# Side-chain choices in a minibinder against a Sphingomonas DUF3168 protein

The starting design is a helical minibinder of 72 residues that lays its first two helices across the strands and loops of its target, a DUF3168 domain-containing protein from Sphingomonas.

Target sequence: MTIDLISAASDGVFALLDAAIDPAIAEVATNPRQIEPTDTAERRFVLLGDIDSESLGGKDEQLERITVQIVVVYRGRQRSELHALMHLAREALEGARPAIAGVDFGSIDFAGASSSPPARDGVTHAGILEFEVTAEPA

Starting design: SYERTRESVQRLILILAGFGPGDKEMMRFYLKSFARPIRKFGDVEEMREMAESTPGLSEESIDAFIEFAKKQ

The two are predicted to dock like this:
């Protein structure tokens, strides 16, 4: 019997971000919503990106290393706000242990980050954070 | 799996539609960040259909996405 460890990791990571990041600061979401190009409001998003796994276990063993990508978007004129939001997302996840019934997770490791150059519109800024976590059925 | 990879490509498409302002560097940043699921998915014609069915993407953005995908 195999357990859907990627779905568990997705739920666990979302829950950690949602718990740590006040909705007054940023919207935590699995999918982005449309923002009109004429919208001038300052906006902050923390989104799930690609989630993938690699088997570490043998034939009779389900043990997976899951990589989780987090997409951070800041729309506003203070680029330092992008990096502050990226740091907030890193603080929420690095060293945390997702809690999902039936799954034994290790601690989340930070694997790296990058940020885009500023967009030509002067207001859109994006960053990517990558994390790794091991998971197995409990 | 195919379904998981498709979901990652769909997330990219939604990001491009919502946060891709027609800036080549921003487009490249997002596309490069999702290069792995693009390559793993592989079906360029399906990716174009997914992008064309998504409101908010210009033809220029779709063409840029598909040109990148062909190189993966």
């Amino acid at each position: 019997m195999t357990i859907d460890l990627i779905s568990a990791a997705s739920d666990g990571v979302f829950a950690l971000l949602d718990a740590a990041i006040d909705p007054a600061i940023a919207e935590v979401a699995t999918n982005p919503r449309q923002i009109e190009p004429t919208d001038t409001a300052e906006r902050r998003f923390v989104l799930l990106g690609d989630i993938d796994s690699e088997s570490l276990g043998g034939k009779d063993e389900q043990l997976e290393r899951i990589t989780v990508q987090i997409v951070v978007v800041y729309r506003g004129r203070q680029r330092s706000e992008l990096h502050a939001l990226m740091h907030l997302a890193r603080e929420a996840l690095e060293g945390a242990r997702p809690a999902i019934a039936g799954v034994d997770f290790g601690s989340i490791d930070f694997a790296g980050a990058s940020s885009s150059p500023p967009a030509r519109d002067g207001v859109t800024h994006a960053g990517i954070l990558e994390f790794e976590v091991t998971a197995e059925p409990a | 799996s195919y379904e998981r990879t498709r979901e990652s490509v769909q997330r990219l498409i939604l990001i491009l539609a919502g946060f891709g302002p027609g800036d080549k560097e921003m487009m490249r940043f997002y596309l490069k960040s999702f290069a792995r699921p693009i390559r793993k998915f592989g079906d360029v014609e399906e990716m174009r259909e997914m992008a064309e069915s998504t409101p908010g993407l210009s033809e220029e953005s779709i063409d840029a996405f598909i040109e990148f995908a062909k190189k993966q």

On the binder's first helix, R11 reaches the target backbone at T30 and G49. In the following loop, F19 settles against target P32, F45, L47 and V73. The second helix places F29 and F34 on the strands and pairs R36 and K40 with target D52.

Every structure here is predicted, and every outcome reflects a calculated assessment of the interface, not a measurement. Each design is made from, and compared with, the best so far, called the incumbent.

## 1. What does G18→T + S33→N do?

Result: The calculation favors the pair, which becomes the incumbent. Threonine gives position 18, in the first helix, a side chain that rests on target P32 and I35. Binder N33 keeps serine's backbone hydrogen bond to target Q69 and its contact with I128. The added packing may explain the gain, but neither mutation is tested alone.

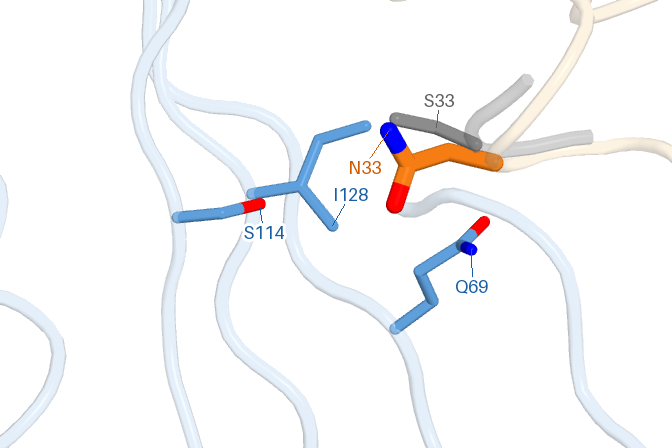
S33→N beside target Q69, S114 and I128, with the old side chain gray, the new one orange and target residues blue. Dashes in these pictures mark polar contacts in a single prediction; the text follows the consensus of the predictions, so the two can differ.

## 2. How does D23→Y + P37→Y fare?

Result: It is strongly disfavored, and the incumbent stays. Binder D23 had hydrogen-bonded to the backbone of target R120, while P37 lay against target D50. Bulky rings may not fit these sites, but the model cannot place this design reliably, so its contacts offer no explanation.

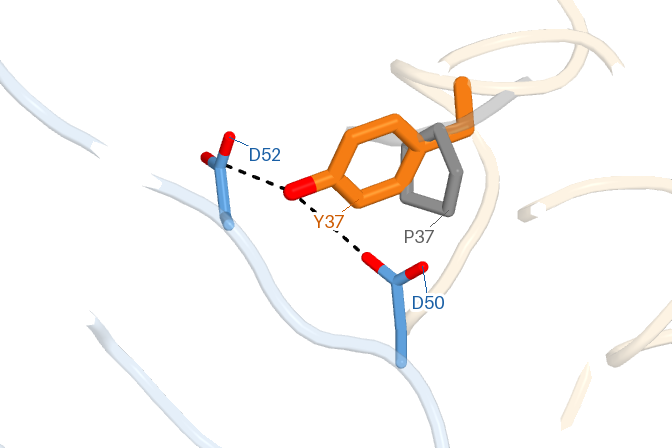
P37→Y with target D50 and D52.

## 3. What happens with K40→L?

Result: The calculation disfavors it by a wide margin, so K40 stays. This second-helix lysine forms a salt bridge with target D52, whereas leucine finds no lasting partner. Binder S8 and R11 also lose contacts. New ones at positions 15, 18 and 19 apparently cannot make up for the missing charge pair.

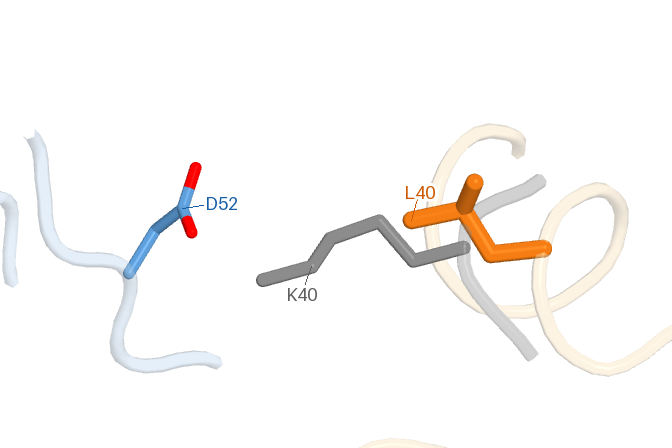
K40→L with target D52.

## 4. What comes of R4→T + F19→M?

Result: The pair is disfavored and set aside. Binder T4 still touches target I6 but lacks arginine's hydrogen bond to S7. Methionine leaves the patch that F19 covers in the incumbent, target P32, I35, F45, V73 and R75. Losing the ring is a plausible cost, though either mutation could contribute.

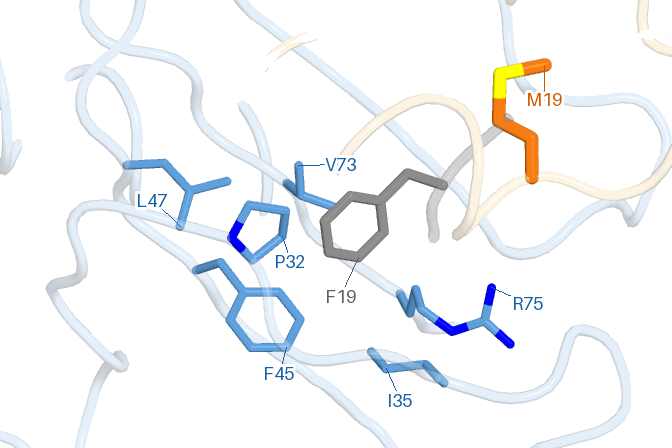
F19→M among target P32, I35, F45, V73 and R75.

## 5. What does R4→H change?

Result: Histidine is favored and joins the incumbent. Binder R4, early in the first helix, touched target I6 and hydrogen-bonded to S7. H4 rests against both and hydrogen-bonds to target D4. A compact polar ring may fit this spot better than a long, flexible chain.

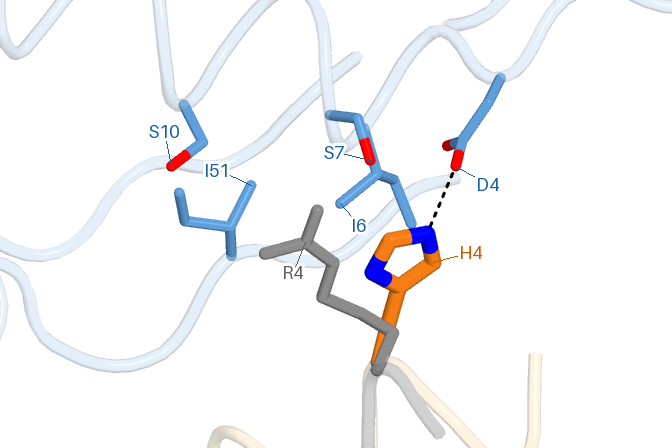
R4→H near target D4, I6 and S7.

## 6. Does S53→A matter?

Result: The calculation is essentially indifferent, and S53 is retained. This position is in the binder's third helix, where neither serine nor alanine keeps in contact with the target.

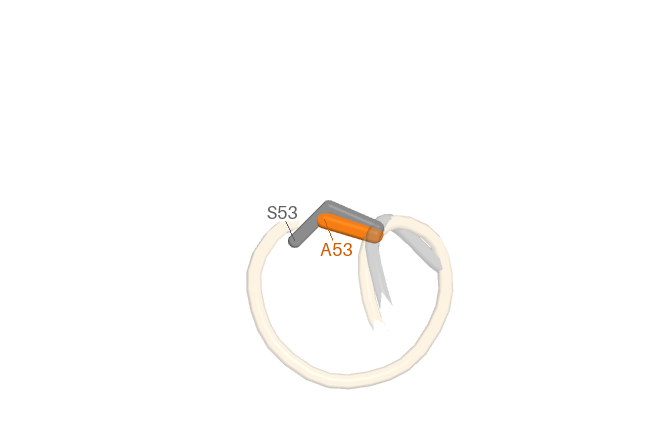
S53→A, with no target residue near enough to draw.

## 7. How does F19→L + E25→L compare?

Result: This design is disfavored, leaving the incumbent in place. Binder L25 settles onto target P117, which glutamate only grazed, but L19 loses hold of the patch around target F45 and V73. The mutations are not separated, yet the echo of design 4 suggests that position 19 needs more than a hydrophobic side chain.

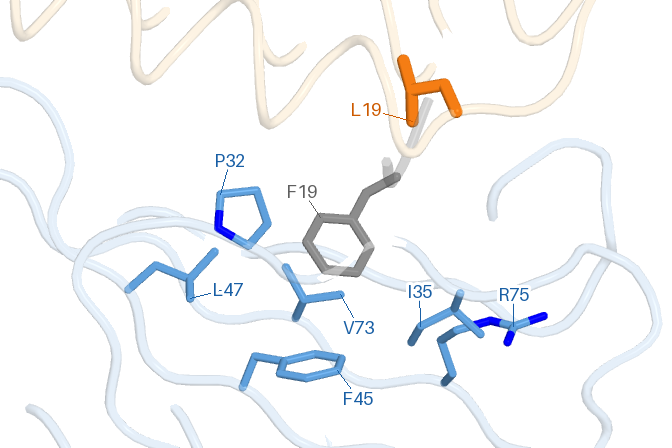
F19→L among target P32, I35, F45, V73 and R75.

## 8. What about H4→R + E45→D?

Result: The calculation disfavors the combination, and neither mutation is kept. Binder R4 forms a salt bridge with target D4 but gives up contact with S7. Position 45, in the third helix, has no stable target contact either way. Together with design 5, this points to the loss of histidine as the likely cost.

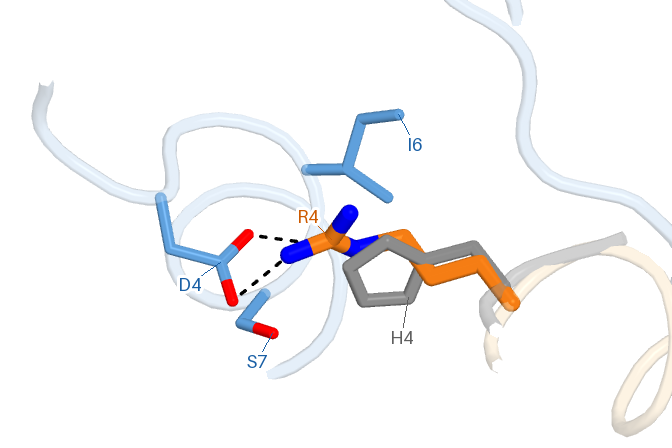
H4→R near target D4, I6 and S7.

## 9. Where does F19→W land?

Result: Tryptophan is disfavored, so F19 remains. The larger ring still reaches target I35, F45, V73 and R75, but both it and binder T18 lose touch with target P32. Since methionine and leucine also appear in disfavored designs, the patch seems to suit phenylalanine's particular size and shape.

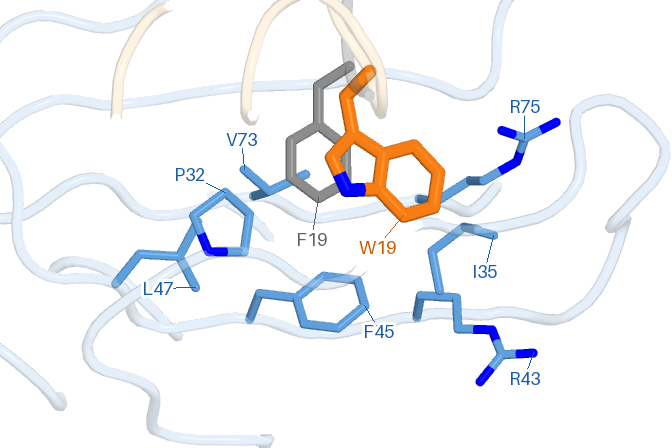
F19→W among target P32, I35, F45, V73 and R75.

## 10. What is the effect of R11→Y?

Result: It is heavily disfavored and dropped. Binder R11 hydrogen-bonds to target N31 and the backbone of T30 and G49. Tyrosine trades these for a bond to the backbone of target L48 and more nonpolar packing. A rigid ring with one hydroxyl probably cannot replace arginine's spread of hydrogen-bond donors.

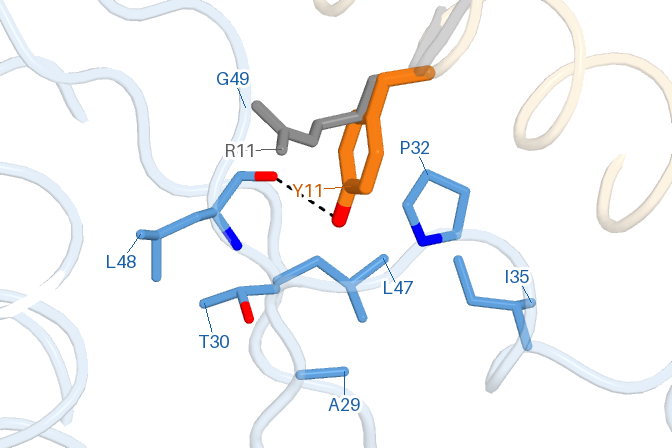
R11→Y with target T30, P32, L47, L48 and G49.

## 11. What follows from I15→L + E25→K?

Result: The calculation favors this pair, and both mutations are carried forward. Binder L15 touches target P32 and V71, as isoleucine did, while K25 lies against target P117. Nearby, binder L14 and T18 take up contact with target Q34 while losing others on that loop. The gain could come from this adjusted fit, the lysine or both.

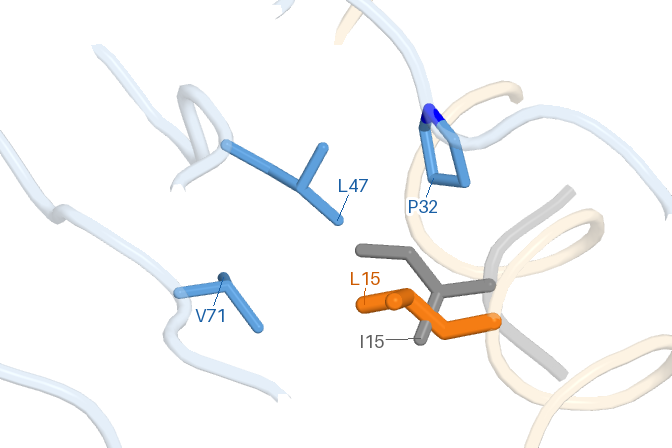
I15→L with target P32, L47 and V71.

## 12. How does P37→K fare?

Result: Lysine is disfavored, and proline stays. Binder K37 keeps the contact with target D50, adding salt bridges to D50 and D52 and a hydrogen bond to the I51 backbone. However, binder R11, L14 and F34 lose packing against target P32, Q34 and V71, respectively. Proline may shape the second helix in a way that matters more than the extra charge pairs.

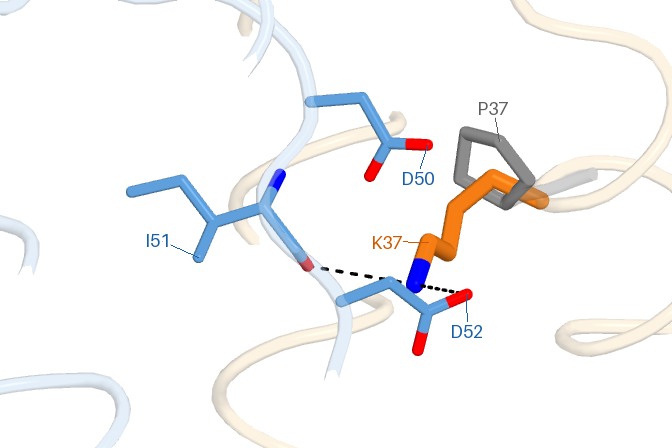
P37→K beside target D50, I51 and D52.

## 13. What does M26→E do?

Result: The calculation disfavors it, so M26 is kept. This second-helix methionine lies against target S116 and A119, while glutamate touches T124 instead. A charged group with no salt-bridge partner is probably a poor substitute for a flexible nonpolar chain here.

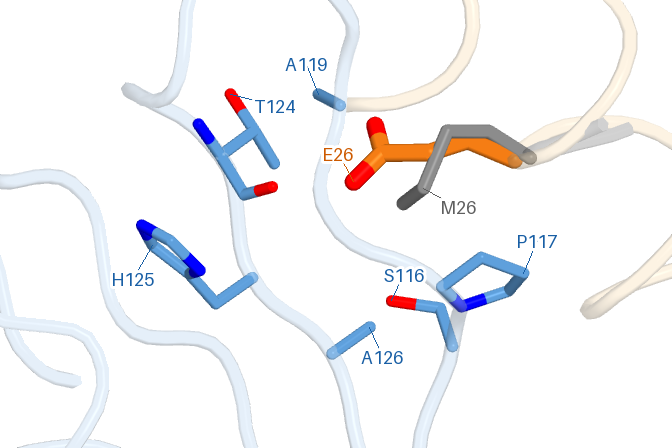
M26→E near target S116, A119 and T124.

## 14. What happens with R11→A + F34→R?

Result: The pair is strongly disfavored and goes no further. Alanine removes binder R11's hydrogen bonds and only brushes target P32. Binder R34 gains a salt bridge to target D50 but abandons phenylalanine's seat on G49 and V71. Both mutations remove contacts, so the cost cannot be assigned to just one.

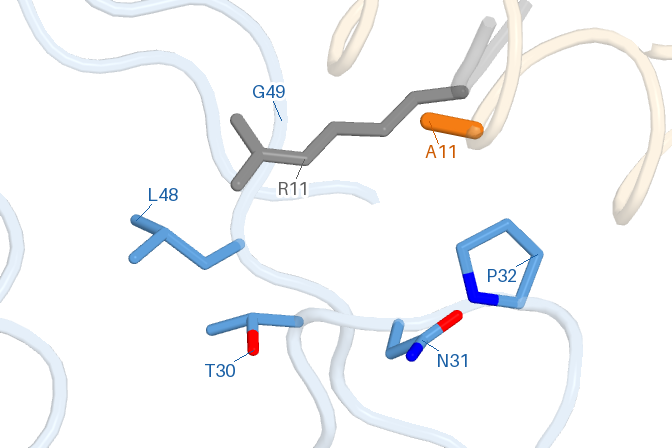
R11→A with target T30, N31, P32, L48 and G49.

## 15. How does G22→E + M26→N compare?

Result: It is disfavored, and the incumbent holds. In the binder's loop, E22 loses the backbone hydrogen bond that glycine made to target R120, perhaps because glycine allows a shape that glutamate resists. Binder N26 only skims target S116 and no longer reaches A119. That agrees with design 13, although both mutations may contribute.

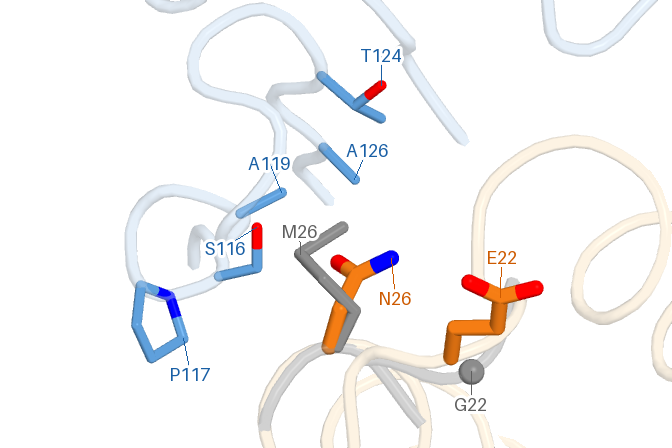
G22→E + M26→N with target S116, P117, A119 and T124.

## 16. What comes of R11→K + K25→G?

Result: The calculation has no clear preference, so the incumbent stays. Binder K11 keeps the hydrogen bonds to the target backbone at T30 and G49, adds L48 and loses N31. Binder G25 makes only glancing contact with target P117. Lysine looks like a workable stand-in for arginine, though the mutations could be offsetting each other.

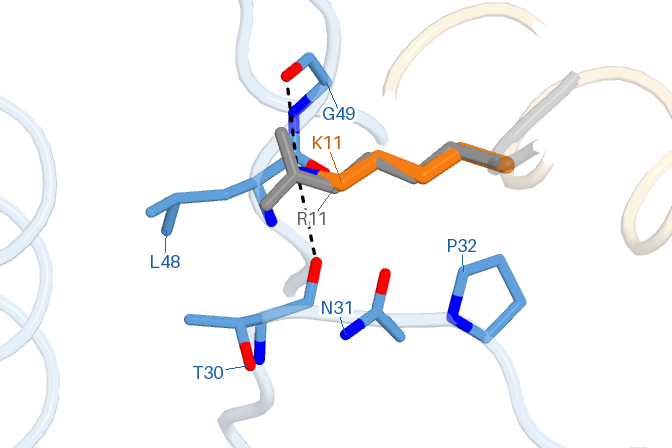
R11→K with target T30, N31, P32, L48 and G49.

## 17. What does T18→N change?

Result: It comes out about level, and T18 is retained. Binder N18 still rests on target Q34 and adds a hydrogen bond to the I35 backbone. Elsewhere, binder G22 and P55 lose backbone hydrogen bonds to target R120 and Q34, which may cancel the benefit.

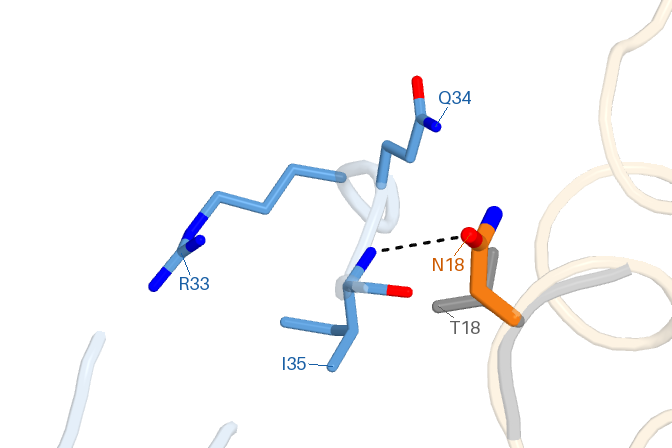
T18→N beside target R33, Q34 and I35.

## 18. Where does R11→H + R36→Q land?

Result: The calculation disfavors the pair, and it is not kept. Binder H11 holds on to target T30 and N31 but falls short of L48 and G49. Binder Q36 replaces salt bridges to target D50 and D52 with a hydrogen bond to D52. Shorter reach and lost positive charge are both plausible costs.

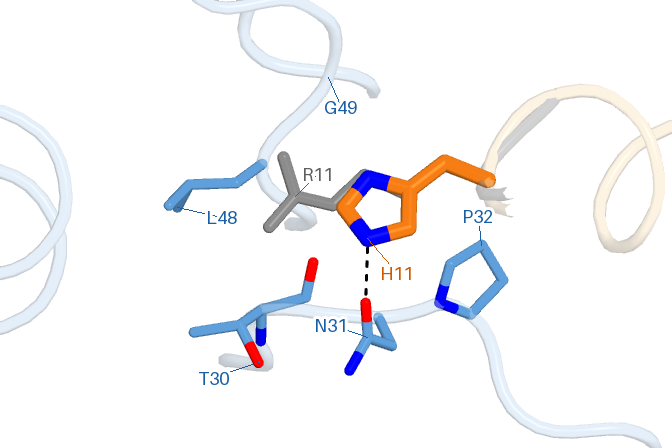
R11→H with target T30, N31, P32, L48 and G49.

## What this target wants from a binder

The best overall is design 11, carrying R4→H + I15→L + G18→T + E25→K + S33→N. The calculation strongly favors it over the start and predicts its interface with confidence.

Final design: SYEHTRESVQRLILLLATFGPGDKKMMRFYLKNFARPIRKFGDVEEMREMAESTPGLSEESIDAFIEFAKKQ

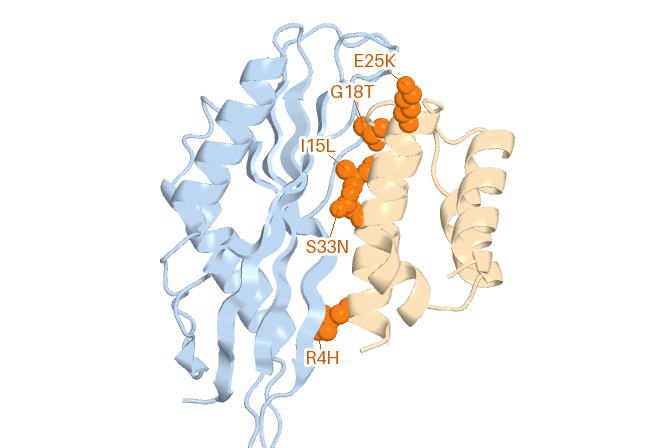
The final complex, with the target pale blue, the binder pale orange and side chains that differ from the start as orange spheres.

The predictions favor a long, positively charged hydrogen-bond donor at binder position 11, arginine or perhaps lysine, that spans the target backbone at T30 and G49. They also favor positive charge facing target D52, most clearly binder K40 and possibly R36. At binder position 4, histidine is preferred to arginine.

For packing, they favor binder F19 against target F45, V73 and R75, and binder M26 against target S116 and A119. Binder F29, Y30 and F34 cover the strands, though none is tested alone. Binder T18 with N33, and L15 with K25, are supported only as pairs.

The predictions argue against tyrosine at binder position 11, a larger ring at 19, glutamate at 26, leucine at 40 and lysine in place of P37. That proline offers a broader lesson: a design can gain salt bridges and still be disfavored, so check what the rest of the interface gives up.